An arginine on a strand of the FeoA-like domain-containing ferrous iron transporter protein from Gemmatimonadota stood at the centre of the site, offering its backbone to a strand of an 88-residue minibinder and its charge to a helix. None of these binders was ever made or assayed, so all structures and binding effects are predictions.

The target sequence: MRLPPFLKRLFGRTPRPAAGPSPCDSCPLAACAAGSRATVLCIVCPAHDAHRLRTLGLFEGVTVGVVDTRSGLVLDVRGSRLALGAAIAAGITVQPLRA

The starting binder: SGNNFRLALKVKHGGRTMTFEVIDVPPDTPEGRALIMRFFRIMLKDLRALKRPSRKIRRAIRIIERNLRAMERDPKAVPKDLEEEIND

Backbone model:
Amino acid sequence: MRLPPFLKRLFGRTPRPAAGPSPCDSCPLAACAAGSRATVLCIVCPAHDAHRLRTLGLFEGVTVGVVDTRSGLVLDVRGSRLALGAAIAAGITVQPLRA
Amino acid sequence: SGNNFRLALKVKHGGRTMTFEVIDVPPDTPEGRALIMRFFRIMLKDLRALKRPSRKIRRAIRIIERNLRAMERDPKAVPKDLEEEIND
Repeated sequence: MRLPPFLKRLFGRTPRPAAGPSPCDSCPLAACAAGSRATVLCIVCPAHDAHRLRTLGLFEGVTVGVVDTRSGLVLDVRGSRLALGAAIAAGITVQPLRA
Repeated sequence: SGNNFRLALKVKHGGRTMTFEVIDVPPDTPEGRALIMRFFRIMLKDLRALKRPSRKIRRAIRIIERNLRAMERDPKAVPKDLEEEIND
């Protein structure tokens, strides 16, 4: 014989509040602060552009420096300076690094 | 018109390679123009900081300065074929 269901209901009926505040785990690259660093999570853009970005060292898992975010995006990728138009920048999702 | 601006410049200095890339930036929109001009200023800052720059680096600086000045003076000016001019 099993425990009565109402005991299980008492333990399972206490809703937890939403998980405590975690920093944003991901955000658009264009939303990062200038001077910060971020790890690339996802790149969504046409295959032609994705191939070029990979050749320059920009791909999922890489850490980049955000140099400037006004009017588009300037990145530091392994010592290279890379300017991305807003359309390409909008397709890149990152995890900002915390100190 | 209708072609996005692209730039791929590599220069060597002191055994290091410096790379500057622009990927698909529309040169005839306010946002694209602003990004290109700002990127040119960043390029100039990096290149001007080099001691004893090579002839290619000095040429690159002159060509970038000319294009930036043209864009500053004329809201309709767009940069053209900088990479080809710098390399040739």

That arginine was R81. The binder's second strand paired with the target's backbone at R81 and A83 through T19, E21 and I23. Its first helix laid L35, F39 and I42 over the target's surface around G72, V74 and A83, flanked by salt bridges from binder R38 to target D68 and from binder D46 to target R81.

The first candidate combined T19→E and F39→Y. The threonine had rested on the target's S80, and the phenylalanine on V74, R81, L82 and A83. Predicted binding was about the same, and neither replacement was kept. The tyrosine hydrogen-bonded to the target's R81 backbone but left L82, while binder L35 left target A83, so gains and losses may have cancelled.

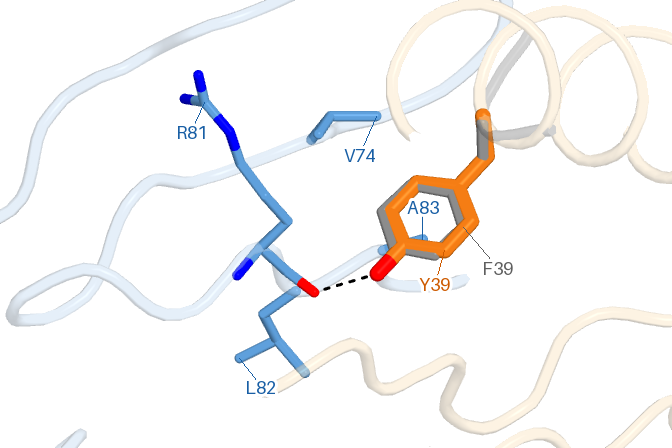
F39→Y beside V74, R81, L82 and A83, with the old side chain gray, the new one orange and target residues blue. Only one of the repeated predictions is pictured each time, with dashes for its possible hydrogen bonds; a bond that most other predictions lack is treated as absent in the text.

Next came D24→G, in the loop after the binder's pairing strand, where the aspartate had sat near the target's D49. This candidate was expected to be a stronger binder and became the best design so far. The glycine only grazed target G85 and I88, and binder I23 lost touch with target L56. Relief of repulsion between the carboxylates was the likely benefit, though a more flexible backbone may also have helped.

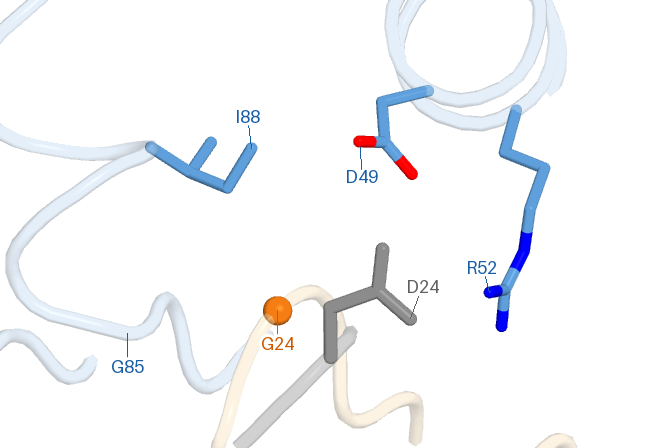
D24→G with the target's D49, R52, G85 and I88.

With G24 carried forward, F20→Y added a hydroxyl to a strand residue lying against the target's R81. The prediction hardly moved, and phenylalanine stayed. Tyrosine leaned on the same arginine, suggesting that the hydroxyl added little to what the ring supplied.

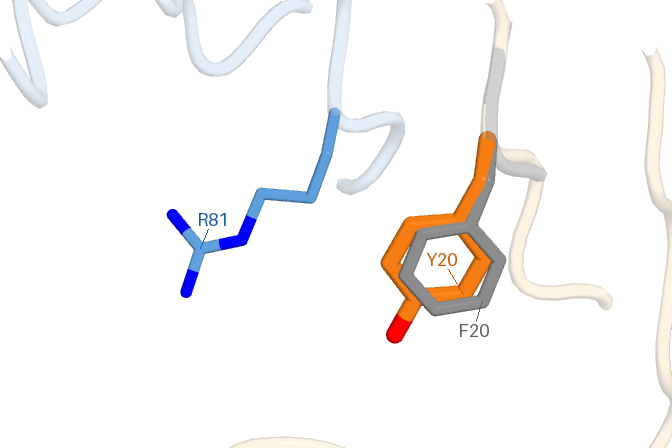
F20→Y next to the target's R81.

T19→E was then tried alone, at a position hydrogen-bonded to the backbone of target R81. It brought no appreciable predicted change and was set aside. Glutamate reached the target's L56 and preserved the backbone bond, which presumably depended little on the side chain.

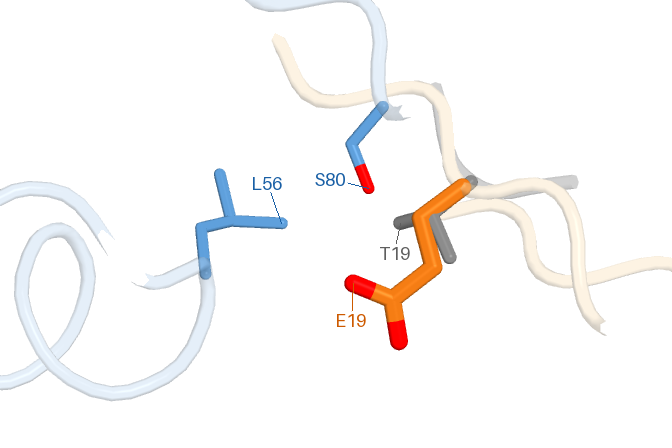
T19→E with the target's L56 and S80.

In the binder's first helix, R38→K was paired with F39→L. The arginine had bridged to target D68 and lain against R70, while the phenylalanine had covered target V74, R81, L82 and A83. The result was a predicted loss, and both were dropped. Lysine retained the salt bridge and bonded to the target's R70 backbone, but leucine reached only A83, which binder V22 no longer touched. Reduced packing by leucine seemed the likelier cause, although the pair was not separated.

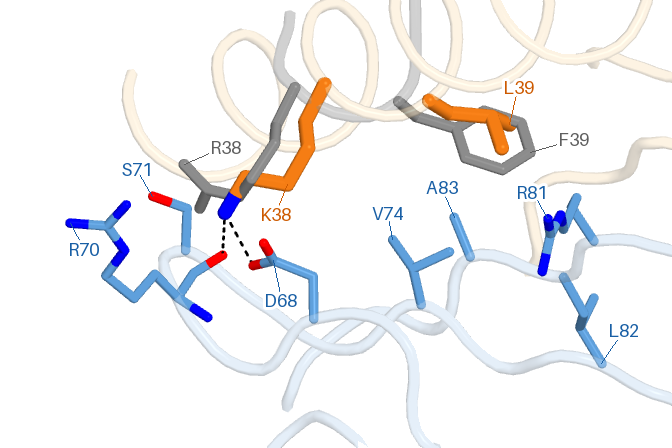
R38→K and F39→L among target residues including D68, R70, V74, R81 and A83.

L35→E and I42→K put charges on the same helix, where leucine had contacted the target's G72 and A83, and isoleucine its V74 and R81. This candidate was expected to be a much weaker binder and was discarded. Glutamate bonded to the target backbone at L73 and L84. Lysine formed a salt bridge with target D68 but came near the positive R70, and binder R38 stopped resting on D68. The new polar bonds probably could not repay the cost of stripping water from charged groups.

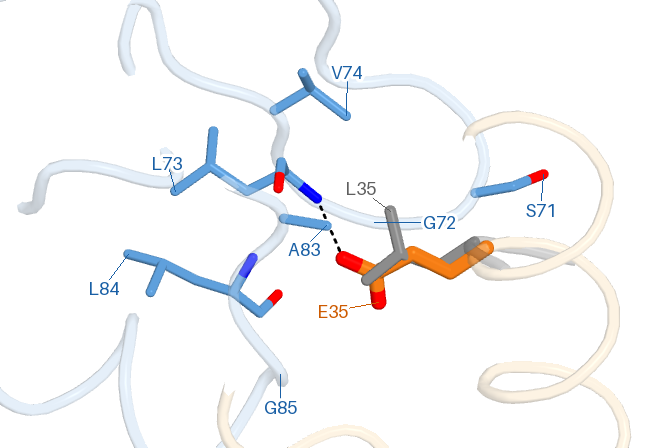
L35→E amid target residues including S71, G72, L73, A83 and L84.

A34→N changed a helix residue that just brushed the target's S71. Modelled binding stayed level, so alanine remained. Asparagine made the same glancing contact, as might be expected at the rim of an interface.

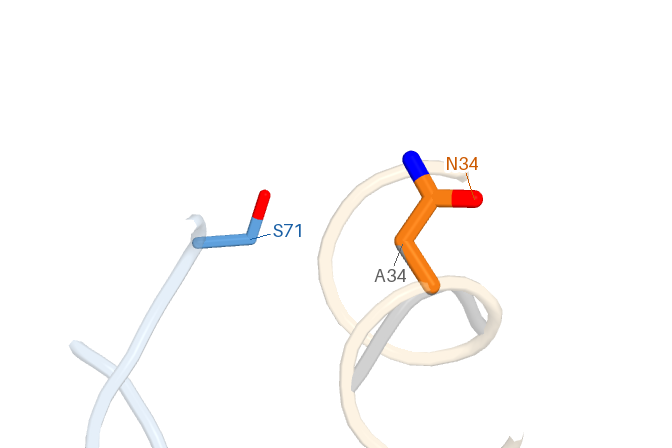
A34→N near the target's S71.

Another candidate joined E31→G with F39→R. The glutamate had skimmed target S71, whereas the phenylalanine had occupied the patch formed by target V74, R81, L82 and A83. A large predicted loss ruled the pair out. The binder could not be placed reliably, leaving no new contacts to interpret. A positive charge beside target R81 and a helix loosened by glycine were both plausible causes.

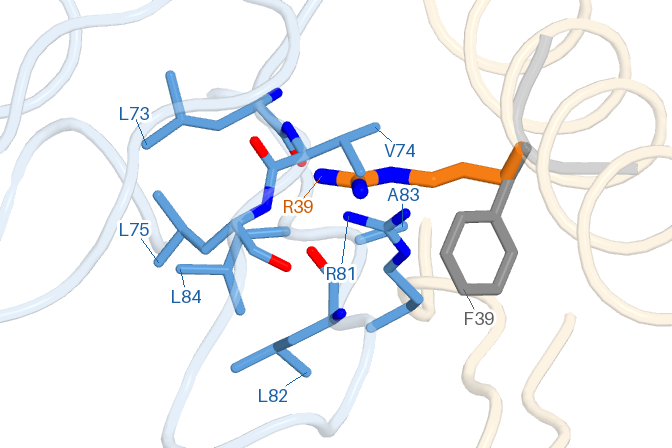
F39→R, with the variant overlaid on the earlier design's pose, near target residues including V74, R81, L82 and A83.

L35→N and F39→Q substituted neutral amides for the leucine on target G72 and A83 and the ring on the adjoining V74 patch. Here the predicted loss was also large, and neither was retained. Asparagine met the target's S71 and bonded to the L84 backbone; glutamine bonded to the R81 backbone but packed only against A83. Even without charge, hydrogen bonds appeared to be a poor exchange for hydrophobic coverage.

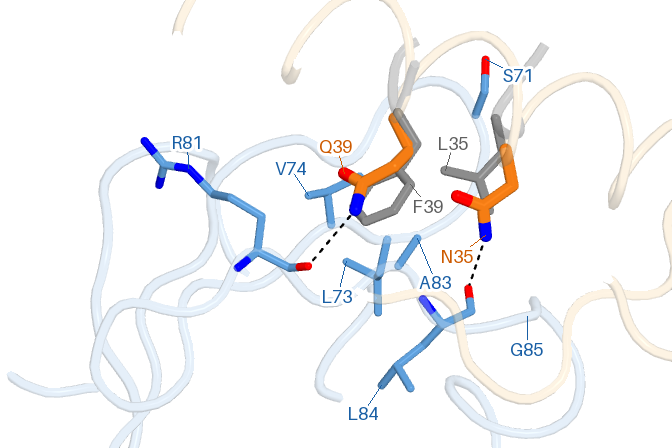
L35→N and F39→Q with target residues including S71, V74, R81, A83 and L84.

E31→S shortened the helix glutamate at the fringe of target S71. Binding was expected to be much as before, and the replacement was not adopted. Serine remained just as marginal, so the charge there probably mattered little.

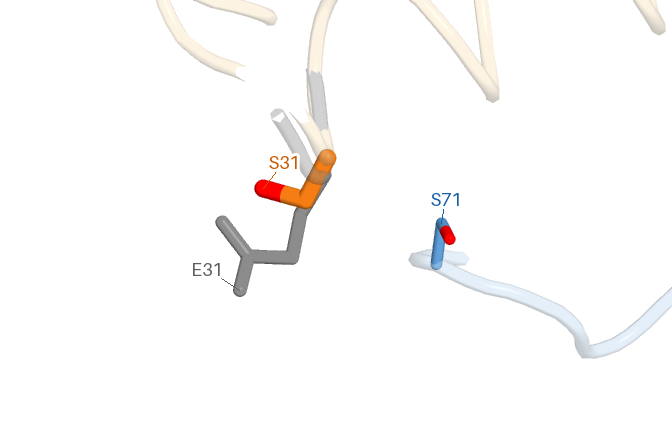
E31→S beside the target's S71.

A34→G came together with F39→L, altering the alanine near target S71 and the ring spanning target V74, R81, L82 and A83. The candidate was expected to be a weaker binder and went no further. Glycine had no lasting contact, leucine again touched only target A83, and binder V22 again lost that residue. Seeing this pattern with different partner replacements pointed toward leucine, without excluding a cost from glycine in the helix.

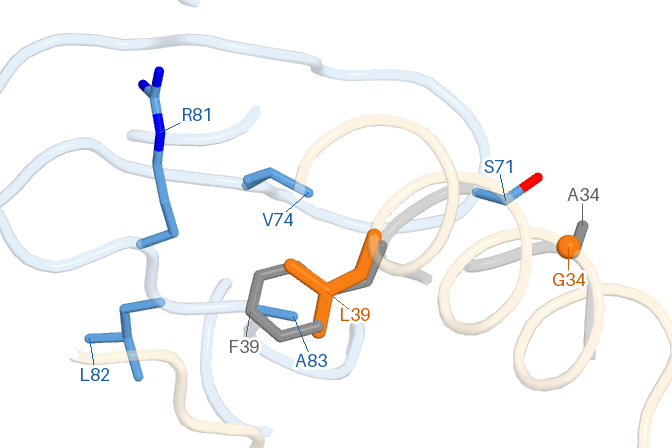
F39→L and A34→G with the target's S71, V74, R81, L82 and A83.

On the pairing strand, E21→F replaced a glutamate that had formed a salt bridge with target R52 and lain against L56 and L82. There was neither a clear predicted gain nor a loss, and glutamate stayed. The ring kept target L56 and the backbone bonds to R81 and A83, but gave up R52 and L82. Its hydrophobic surface may have compensated.

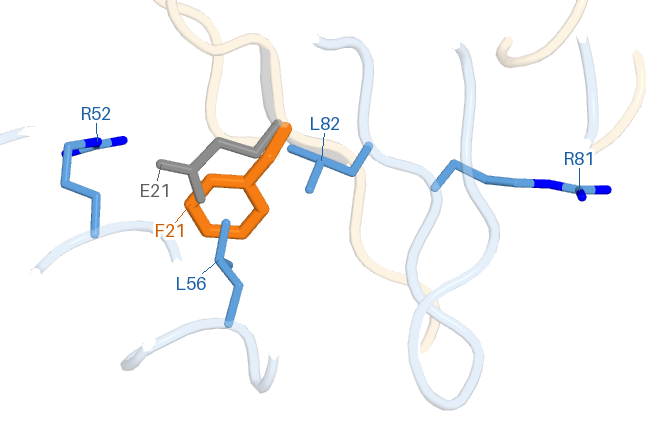
E21→F facing the target's R52, L56, R81 and L82.

D46→E and R69→E followed. The aspartate had formed the salt bridge to target R81, while the arginine, in the binder's second helix, had made no persistent contact with the target. The pair gave a predicted gain and joined G24 in the best design so far. Binder E46 kept the bridge and also packed against R81, which binder I42 relinquished; E69 stayed clear of the target. The longer side chain at 46 plausibly fitted the arginine better, but the charge reversal at 69 could have contributed indirectly.

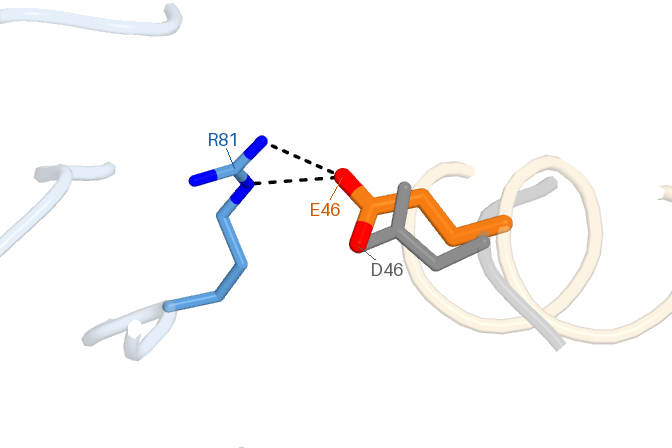
D46→E alongside the target's R81.

On that background, F20→H and F39→R exchanged two rings that had touched target R81, the latter also covering V74, L82 and A83. A weaker binder was expected, so both rings stayed. Histidine still met R81, but arginine held only target V74 and A83. Binder E21 gained target L82, while binder I23 lost L53 and L84, and binder R38 no longer packed against D68. Repulsion from R81 may have shifted the interface, though histidine's share was unresolved.

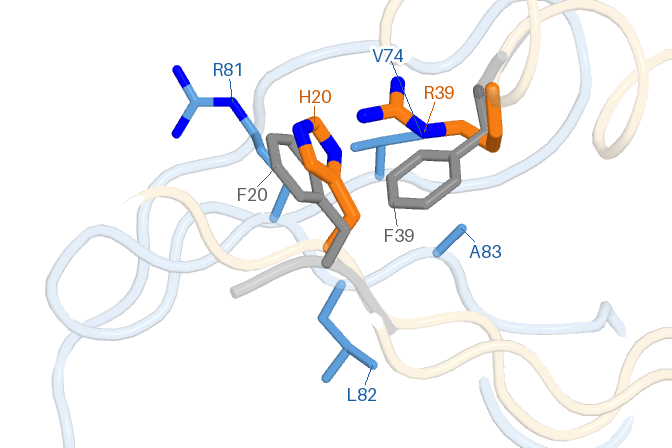
F39→R and F20→H with the target's V74, R81, L82 and A83.

E31→Q removed the charge from the helix residue that lightly touched target S71. With predicted binding essentially unchanged, it was left out. Glutamine made the same faint contact, consistent with a tolerant peripheral position.

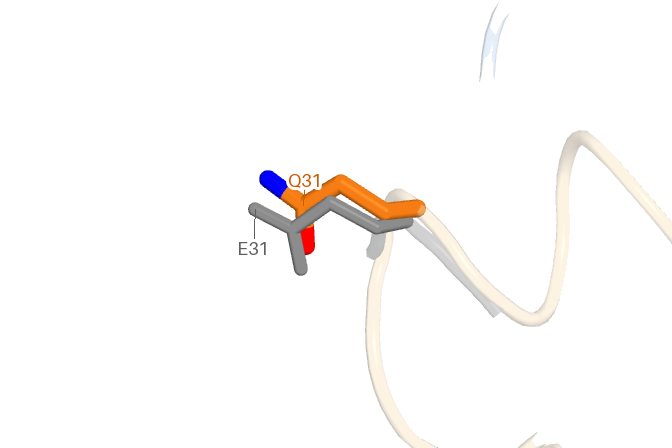
E31→Q, with no target residue near enough to be drawn.

V25→L enlarged a binder loop residue that had made only light contact with target A83, L84 and G85. The predicted loss was large, and valine was retained. Leucine settled against target G85, but binder I23 came off target L84 and binder F39 off target L82. The extra bulk may have pushed those residues out of place, although such modest contact changes did not fully explain the size of the loss.

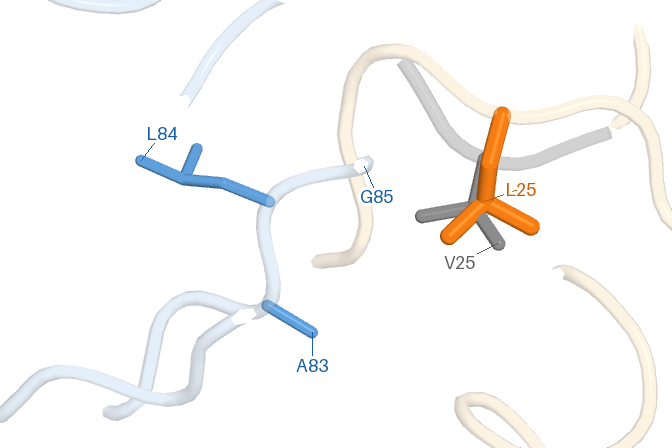
V25→L against the target's A83, L84 and G85.

The best design overall carried D24→G, D46→E and R69→E. It was expected to be a much stronger binder than the starting design, and its interface was modelled with confidence.

Its sequence: SGNNFRLALKVKHGGRTMTFEVIGVPPDTPEGRALIMRFFRIMLKELRALKRPSRKIRRAIRIIERNLEAMERDPKAVPKDLEEEIND

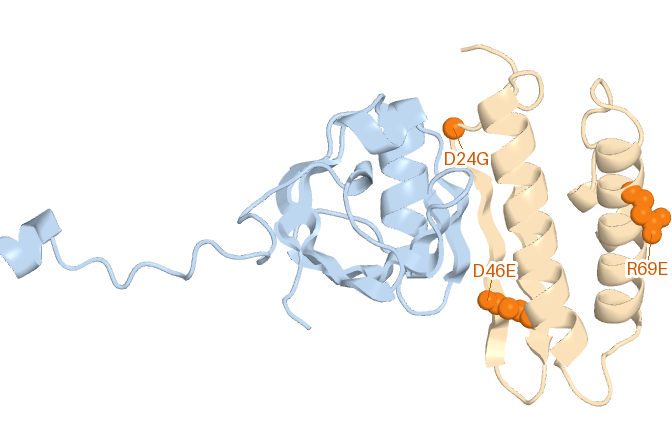
The final complex, with the target pale blue, the binder pale orange and side chains that differ from the start as orange spheres.

The predictions favored a binder whose strand, at positions 19 to 23, paired with the target backbone at R81, A83 and G85, with I23 nestled among target L53, L82 and L84. On the helix they favored an aromatic ring at 39, flanked by hydrophobic residues at 35 and 42, though that evidence came from paired replacements. Around this core, the preferred design placed a positive residue at 38 opposite target D68, a glutamate at 46 against target R81, and glycine rather than aspartate at 24 near target D49.

Binder positions 19, 20, 21, 31 and 34 tolerated the single replacements tried without a predicted gain. The things to avoid, as modelled, were a smaller aliphatic residue at 39, charges or amides on the helix's hydrophobic face, and the added bulk of leucine at 25.